# Shaping a nanobody against an Aliivibrio Hpt domain

The target, from an Aliivibrio Hpt domain-containing protein: MINISALEDMFEGDEAIIKELFSLYLNENACIIQKIRLEYDSDNLTALYNTAHTLSGALGNLFEIDITSQIKEIERLSKSDTKPDAEIIESVISELKNISDQMNQYLS

The starting nanobody: QLQLVESGGGLVQAGGSMRLSCAASGSIDGYIMGWHRQAPGKQRELVAAIPPTVAVYDDSVKGRFTISRDNTKNTVYLQMNSLKVEDTAVYYCARAGDGGYRFAYWGQGTQVTVSS

Predicted starting complex, target first:
Amino acid sequence: MINISALEDMFEGDEAIIKELFSLYLNENACIIQKIRLEYDSDNLTALYNTAHTLSGALGNLFEIDITSQIKEIERLSKSDTKPDAEIIESVISELKNISDQMNQYLS
Amino acid sequence: QLQLVESGGGLVQAGGSMRLSCAASGSIDGYIMGWHRQAPGKQRELVAAIPPTVAVYDDSVKGRFTISRDNTKNTVYLQMNSLKVEDTAVYYCARAGDGGYRFAYWGQGTQVTVSS
């Protein structure tokens, strides 16, 4: 979950800055969940590594801390040719949906 | 703890350019960095912020100022172009804290004076 009130405090209530951050993320990651599912289900660990690496950076722009450790674990395992447990994949996908919903609500 | 030191300020004529630097005593990699300014008699205001991979700007400086970072040098820059008299302020560099949602470390500031 994104801490919206903390972002508002950090940027001194500048709603336009926060909207820009959310729009940049949503535009860049429009199909992130579908991409993760495809890469995982096809055992494409090289692609899953690259997706997790890029996503970790994108979430750093939003200070999303709660799922960052899980994404870094997916990155680590995929780099080592180890398929992550399905439970961590589903947990990350669930949080990505929650984050996307928060951002879309903020922008509406 | 972490120390931030701004440099590059001074006197410049309106329409001119100036580049500020902020050297950190420790890692900035993965942290939001920011430039704020405080004009005489006014509250400090955010000018620009740079999360790890993107930059965002207050509307008053958009198109004129550019924030950038070099994580290998632990340094943040503010390129200021098309300067106006109303840009006159003390400019502060800031880094977010470990929790990520607040600017926790602040420099002492560098004076920028824009003369007409």

The site was largely helical. It included the target's nonpolar A6, L7, M10, F11, I17, L21, L24 and F63, its polar N61, and its acidic E12, D14 and E20. The binder met it with all three complementarity-determining regions (CDRs) and part of the framework. Residues are numbered sequentially along each chain, not by an antibody scheme.

All structures and outcomes here are a model's predictions, unverified by measurement. Each candidate was made from the best design so far, the incumbent, and compared with it.

## CDR2 and CDR3

The first candidate carried V54->T/D58->E/Y101->F. Binder V54 had rested against target L24 and N61, and D58 had lain near the like-charged target D14. Binder Y101 had covered target N3, A6, L7 and F63, hydrogen bonding to the backbones of N3 and F63. Predicted affinity diminished versus the incumbent. No reliable binding arrangement emerged, so the cost could not be assigned to any one edit.

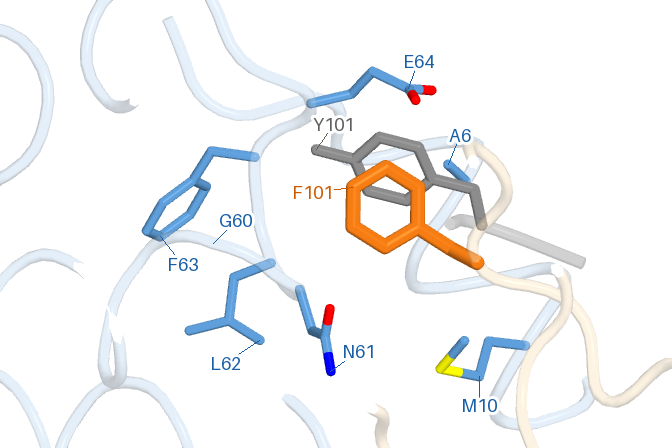
Y101->F is shown near target A6, M10 and F63, with the old side chain gray, the new one orange and target residues blue. In every panel, a dashed line is a polar contact in that particular model; the text follows the consensus of the predictions, so the two can differ.

The edit Y57->V replaced a CDR2 tyrosine that had only grazed target I17. As a result, predicted affinity increased, and the edit was carried forward. The valine made only marginal contact with target I17 and E20, so the contacts did not explain the gain.

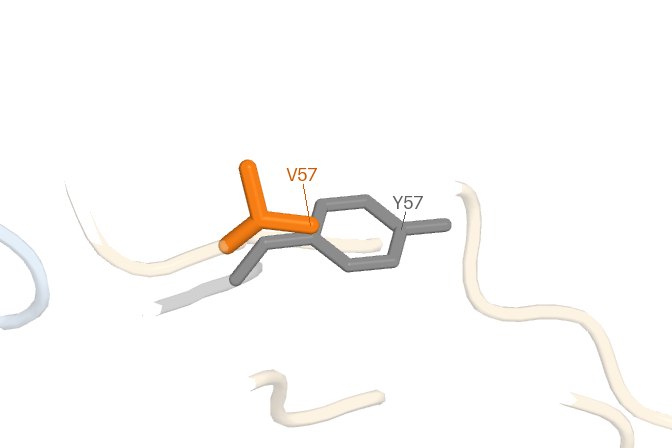
Y57->V is shown with no target residue close enough to be drawn.

In P52->G/F103->G, the CDR2 proline had brushed target G60 and N61, and the CDR3 phenylalanine had leaned on target M10. When the pair was introduced, modelled binding was greatly weakened, and the binder could not be placed with confidence. The glycines may have both removed packing surface and loosened the loops.

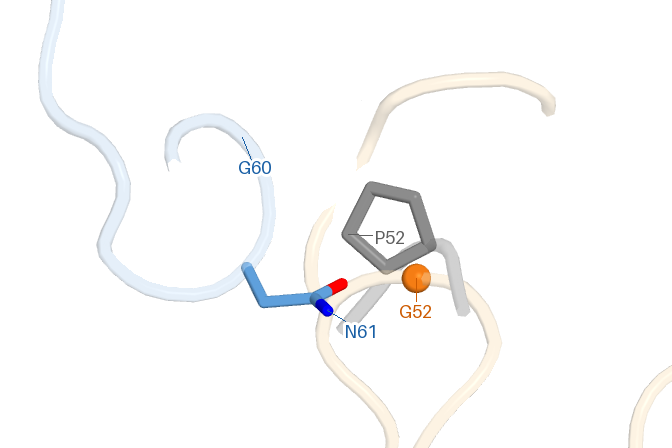
P52->G is shown beside target G60 and N61, with the variant laid onto the earlier design's pose.

The candidate P52->N/G99->F/Y101->D changed the same proline, a CDR3 glycine without a steady partner, and the tyrosine covering target N3, A6, L7 and F63. With these edits applied, contact with the target was expected to weaken sharply. The model gave no dependable complex. Placing a carboxylate on a mostly nonpolar patch was one plausible cause.

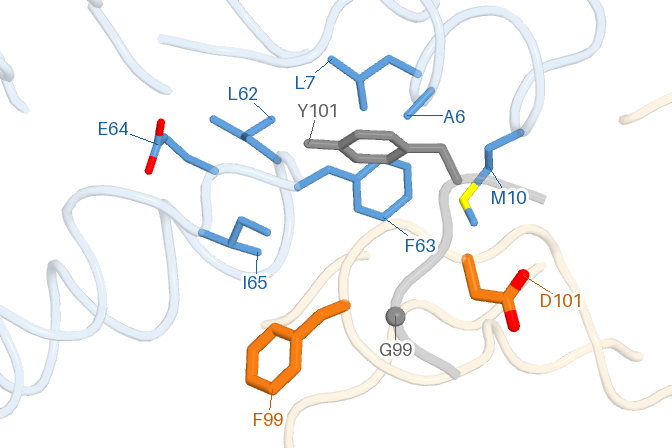
Y101->D and G99->F are shown with target A6, L7, M10, F63 and I65.

Both edits in A96->Y/G99->D lay in CDR3, where A96 had just reached target M10 and G99 had made no lasting contact. Predicted affinity fell far below the incumbent's, and the binding geometry was left uncertain. The tyrosine may have been too bulky for an alanine's place, although the aspartate could also have contributed.

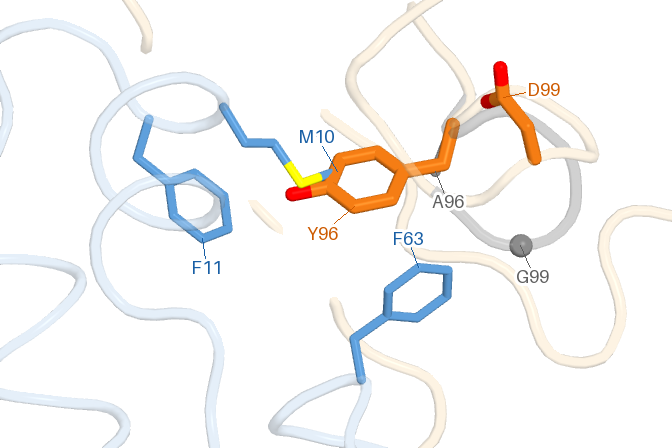
A96->Y and G99->D are shown near target M10, F11 and F63, with the variant laid onto the earlier design's pose.

## The patch around target M10 and F63

The candidate I32->R/P51->A/R102->L altered all three loops. In CDR1, I32 had packed against target M10 and F63. Binder P51 had met target N61, and R102 had grazed target M10. As a result of these edits, computed affinity decreased steeply. No trustworthy pose remained to inspect, but a long, charged arginine seemed poorly suited to the nonpolar surface facing binder position 32.

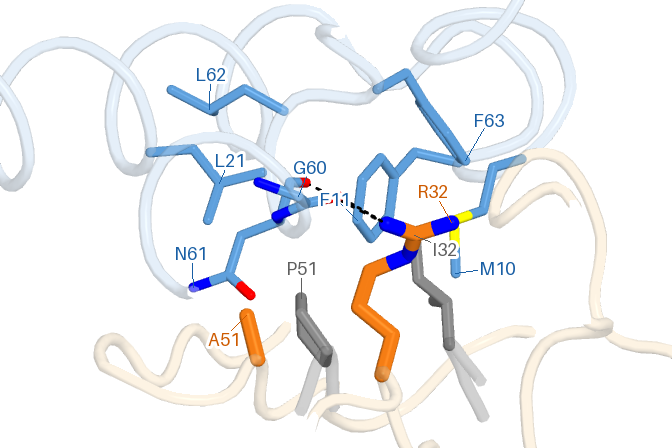
I32->R and P51->A are shown with target M10, F11, L21, N61 and F63.

Next, I32->T/Y101->P replaced that isoleucine along with the tyrosine that had covered target N3, A6, L7 and F63 and bonded to the F63 backbone. When the pair was introduced, predicted binding was greatly improved, and this candidate became the incumbent. Binder T32 kept target M10 and F63, P101 lay against target A6, L7, M10 and F63, and A96 gained contact with target F63. The tyrosine's hydrogen bond was evidently dispensable. Compact side chains and a stiffer CDR3 may have allowed a closer fit, but neither edit was tested alone.

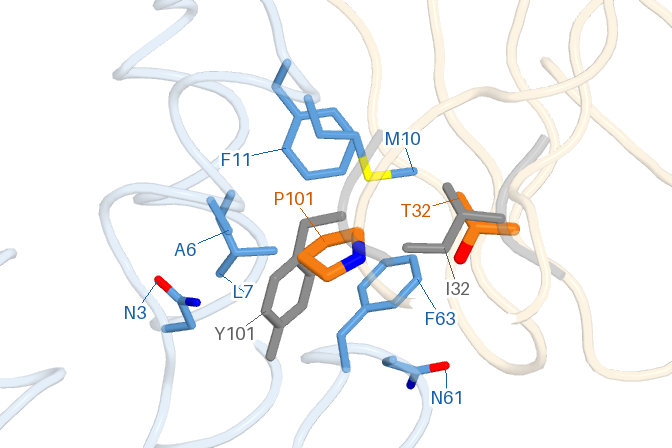
Y101->P and I32->T are shown with target A6, L7, M10, F11 and F63.

## CDR2 along target I17, L21 and N61

In P51->L/V57->Y, the proline had rested on target N61, and the valine had skimmed target I17 and E20. With both edits applied, contact with the target was expected to weaken. Binder L51 reached target F11, L21 and N61, and Y57 formed a backbone hydrogen bond with target E20, but F103 lost its packing against target F11. Restoring the tyrosine may have undone the earlier gain at binder position 57.

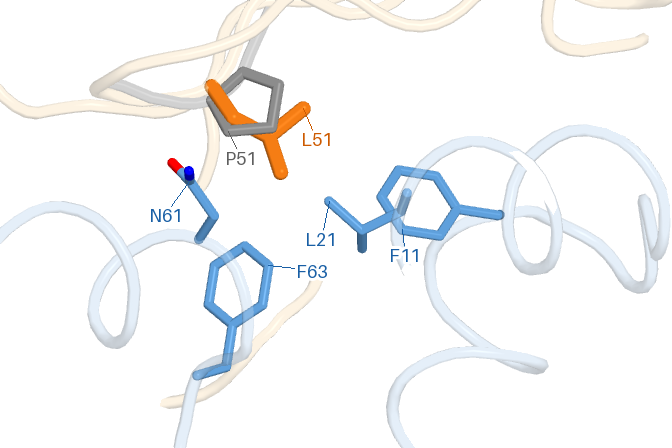
P51->L is shown among target F11, L21, N61 and F63.

The candidate G30->N/P51->L/V56->L combined the same proline edit with two others. In CDR1, G30 had lacked a steady partner, while V56 in CDR2 had lain against target I17, E20 and L21. Predicted affinity improved over the incumbent, and all three edits were kept. Binder N30 remained unengaged, L51 touched target L21 and N61, and L56 retained the valine's partners. Framework H36 gained a hydrogen bond and packing with target E12, and L46 exchanged its backbone bond to that residue for packing. Binder V54 lost target N61. The leucines may have filled the space around target L21 more fully, though their separate contributions were unknown.

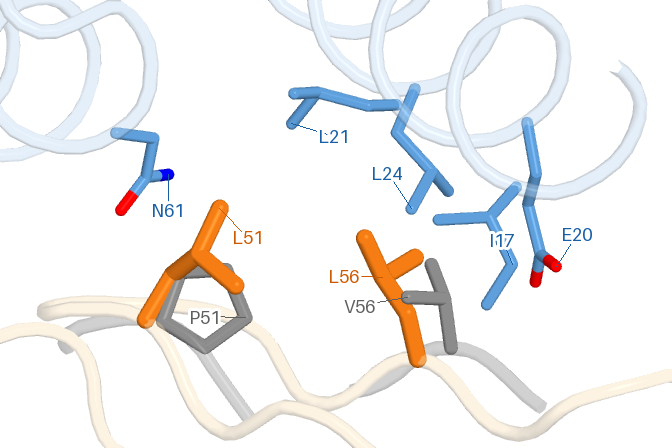
V56->L and P51->L are shown with target I17, E20, L21, L24 and N61.

## CDR3 against target A6, L7 and F63

In V57->D/P101->F, the valine had lightly touched target I17, and the proline had sat on target A6, L7 and F63. As a result of the pair, predicted affinity decreased greatly. Binder D57 lay near the like-charged target E20, and F101 kept target A6 and F63 but not L7. Binder A49 and L51 gained target F11, and A96 gained target M10. However, T32 left target F63, while H36 lost its packing and framework R44 its salt bridge with target E12. Both charge repulsion and a shift caused by the larger ring were possible explanations.

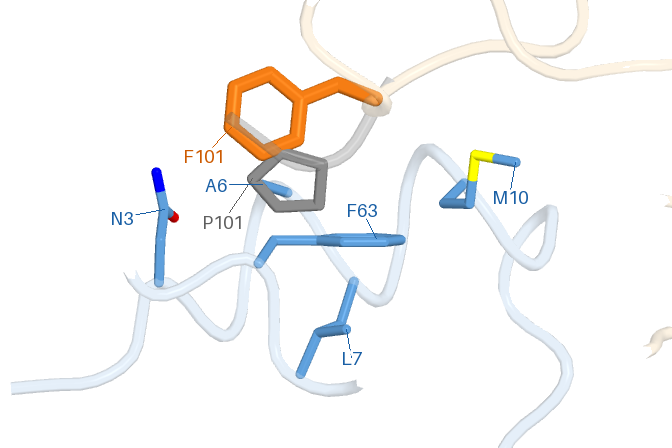
P101->F is shown with target N3, A6, L7, M10 and F63.

The candidate V54->Y/G99->D/P101->I changed the same proline, a valine resting on target L24, and a glycine grazing target F63 and I65. Computed affinity diminished sharply versus the incumbent. Binder Y54 spread over target L21, L24, E28 and N61, hydrogen bonding to E28, while D99 found no steady partner. Binder I101 traded the proline's packing for a backbone-to-backbone hydrogen bond with target M10. The previous candidate's gains at target F11 and losses at target F63 and E12 recurred, and the losses apparently outweighed the new contacts.

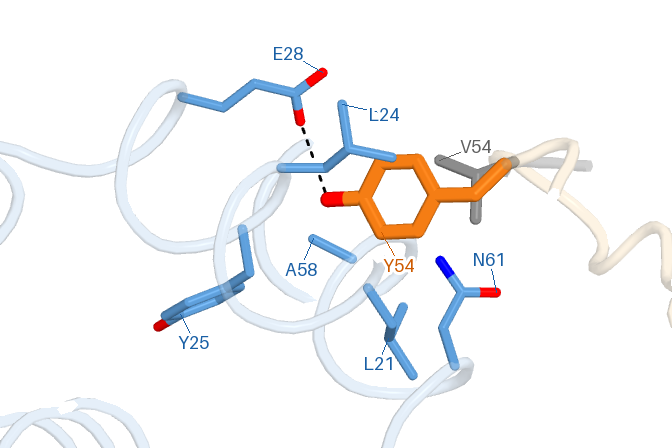
V54->Y is shown with target L21, L24, Y25, E28 and N61.

The single edit P101->K replaced only the proline on target A6, L7 and F63. When it was introduced, modelled binding was greatly weakened. The lysine packed against target E64, formed a salt bridge with it, and made a backbone hydrogen bond with target M10, but it left the proline's patch. Contacts at target F11 and M10 were gained, and the same T32, H36 and R44 contacts disappeared. This isolated edit suggested that the proline helped seat the whole binder, a role that a new salt bridge could not replace.

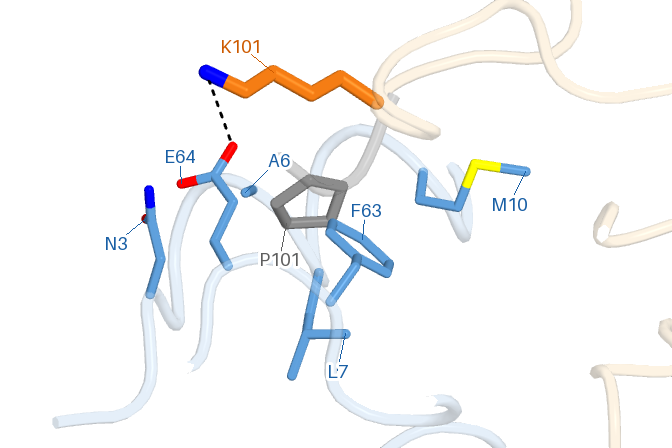
P101->K is shown with target A6, L7, M10, F63 and E64.

## The loops around target N61 and F63

In L51->T/V57->L, the leucine had packed against target L21 and N61, and the valine had brushed target I17. With these edits applied, contact with the target was expected to weaken. Binder T51 only grazed target L21 and L62, and L57 only grazed target I17 and E20. Binder N30 and T32 gained hydrogen bonds with target N61, but T32 lost target F63, and P52 lost target G60 and N61. The polar gains apparently did not repay the lost packing.

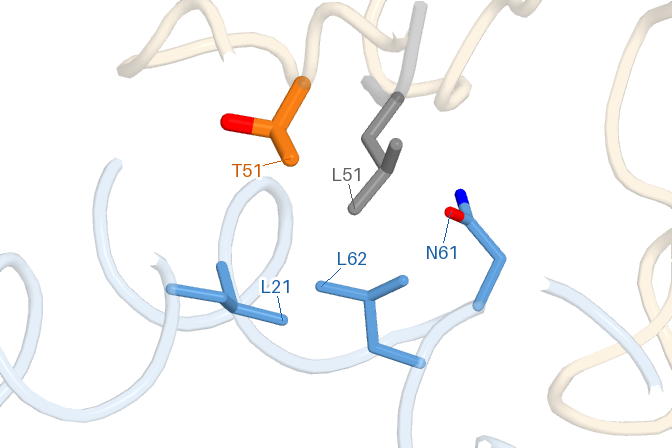
L51->T is shown beside target L21, N61 and L62.

The edit T32->M lengthened the CDR1 side chain lying on target M10 and F63. Predicted affinity dropped far below the incumbent's. Methionine kept both partners and added target F11, but binder L46 lost its packing with target E12, and P52 lost target G60 and N61. The longer chain may have propped the two surfaces apart.

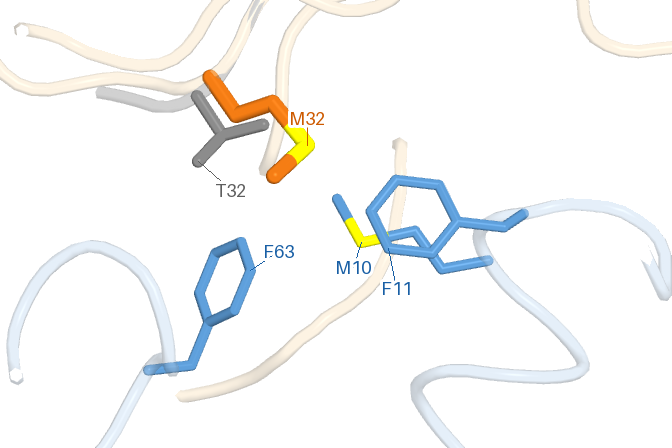
T32->M is shown with target M10, F11 and F63.

The candidate G99->M/P101->Y/R102->W was confined to CDR3. The glycine had skimmed target F63 and I65, the proline had covered target A6, L7 and F63, and the arginine had grazed target M10. As a result of these edits, computed affinity decreased steeply. Binder Y101 recovered the packing and the bond to the target F63 backbone seen earlier, while M99 had no steady contact and W102 scarcely reached target M10. At target E12, binder H36 lost both interactions and L46 reverted from packing to a backbone bond. Added loop bulk may have displaced the framework.

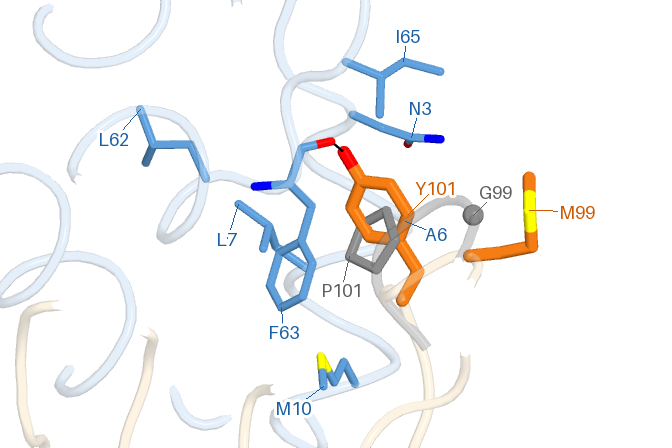
P101->Y and G99->M are shown with target N3, A6, L7, F63 and I65.

In L51->K/L56->F/R102->Y, binder L51 had met target L21 and N61, L56 had met target I17, E20 and L21, and R102 had brushed target M10. When the edits were introduced, predicted binding was greatly weakened, and no convincing complex was found. A charge and a rigid ring may both have fitted poorly beside target L21.

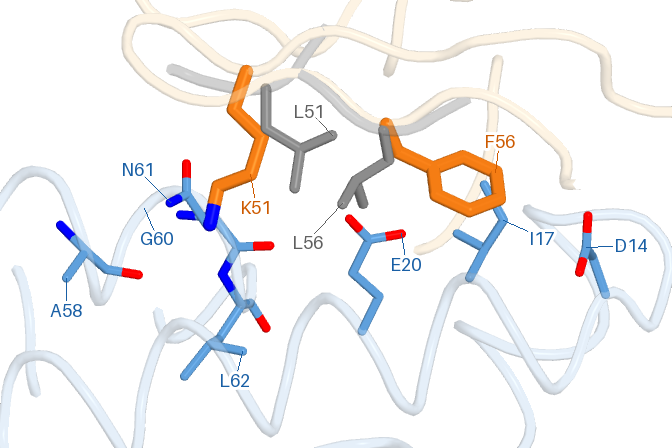
L56->F and L51->K are shown near target I17, E20 and N61, with the variant laid onto the earlier design's pose.

## The whole interface

The best design carried G30->N/I32->T/P51->L/V56->L/Y57->V/Y101->P. It had a confidently modelled interface and was predicted to bind far better than the starting nanobody.

Its sequence: QLQLVESGGGLVQAGGSMRLSCAASGSIDNYTMGWHRQAPGKQRELVAAILPTVALVDDSVKGRFTISRDNTKNTVYLQMNSLKVEDTAVYYCARAGDGGPRFAYWGQGTQVTVSS

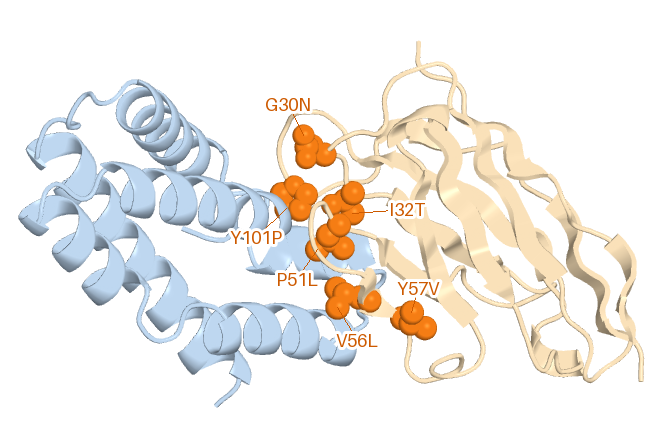
The final complex is shown with the target pale blue, the binder pale orange and the side chains that differ from the start as orange spheres.

On the patch formed by target A6, L7, M10 and F63, the predictions favored compact side chains: proline at binder position 101 and threonine at 32, supported by A96 and the ring of F103. Single edits gave the clearest evidence here, since lysine at 101 and methionine at 32 were each very costly.

Along target I17, L21 and L24, they favored aliphatic residues, namely binder L51, L56 and V54, with valine preferred to tyrosine at the peripheral position 57. Binder P52 packed against target G60 and N61, and T53 hydrogen bonded to the latter. The framework completed the interface, with H36 and R44 engaging target E12, L46 covering target F11, E12 and I17, and K62 pairing with target E20. Neither T53 nor these framework residues were varied.

The predictions disfavored candidates that put charge at binder positions 32, 51 or 101, an acid at 57, glycines at 52 and 103, or extra bulk in CDR3, although most of that evidence came from combined edits. New local contacts were generally not favored when they cost the binder its packing on target F63 or E12.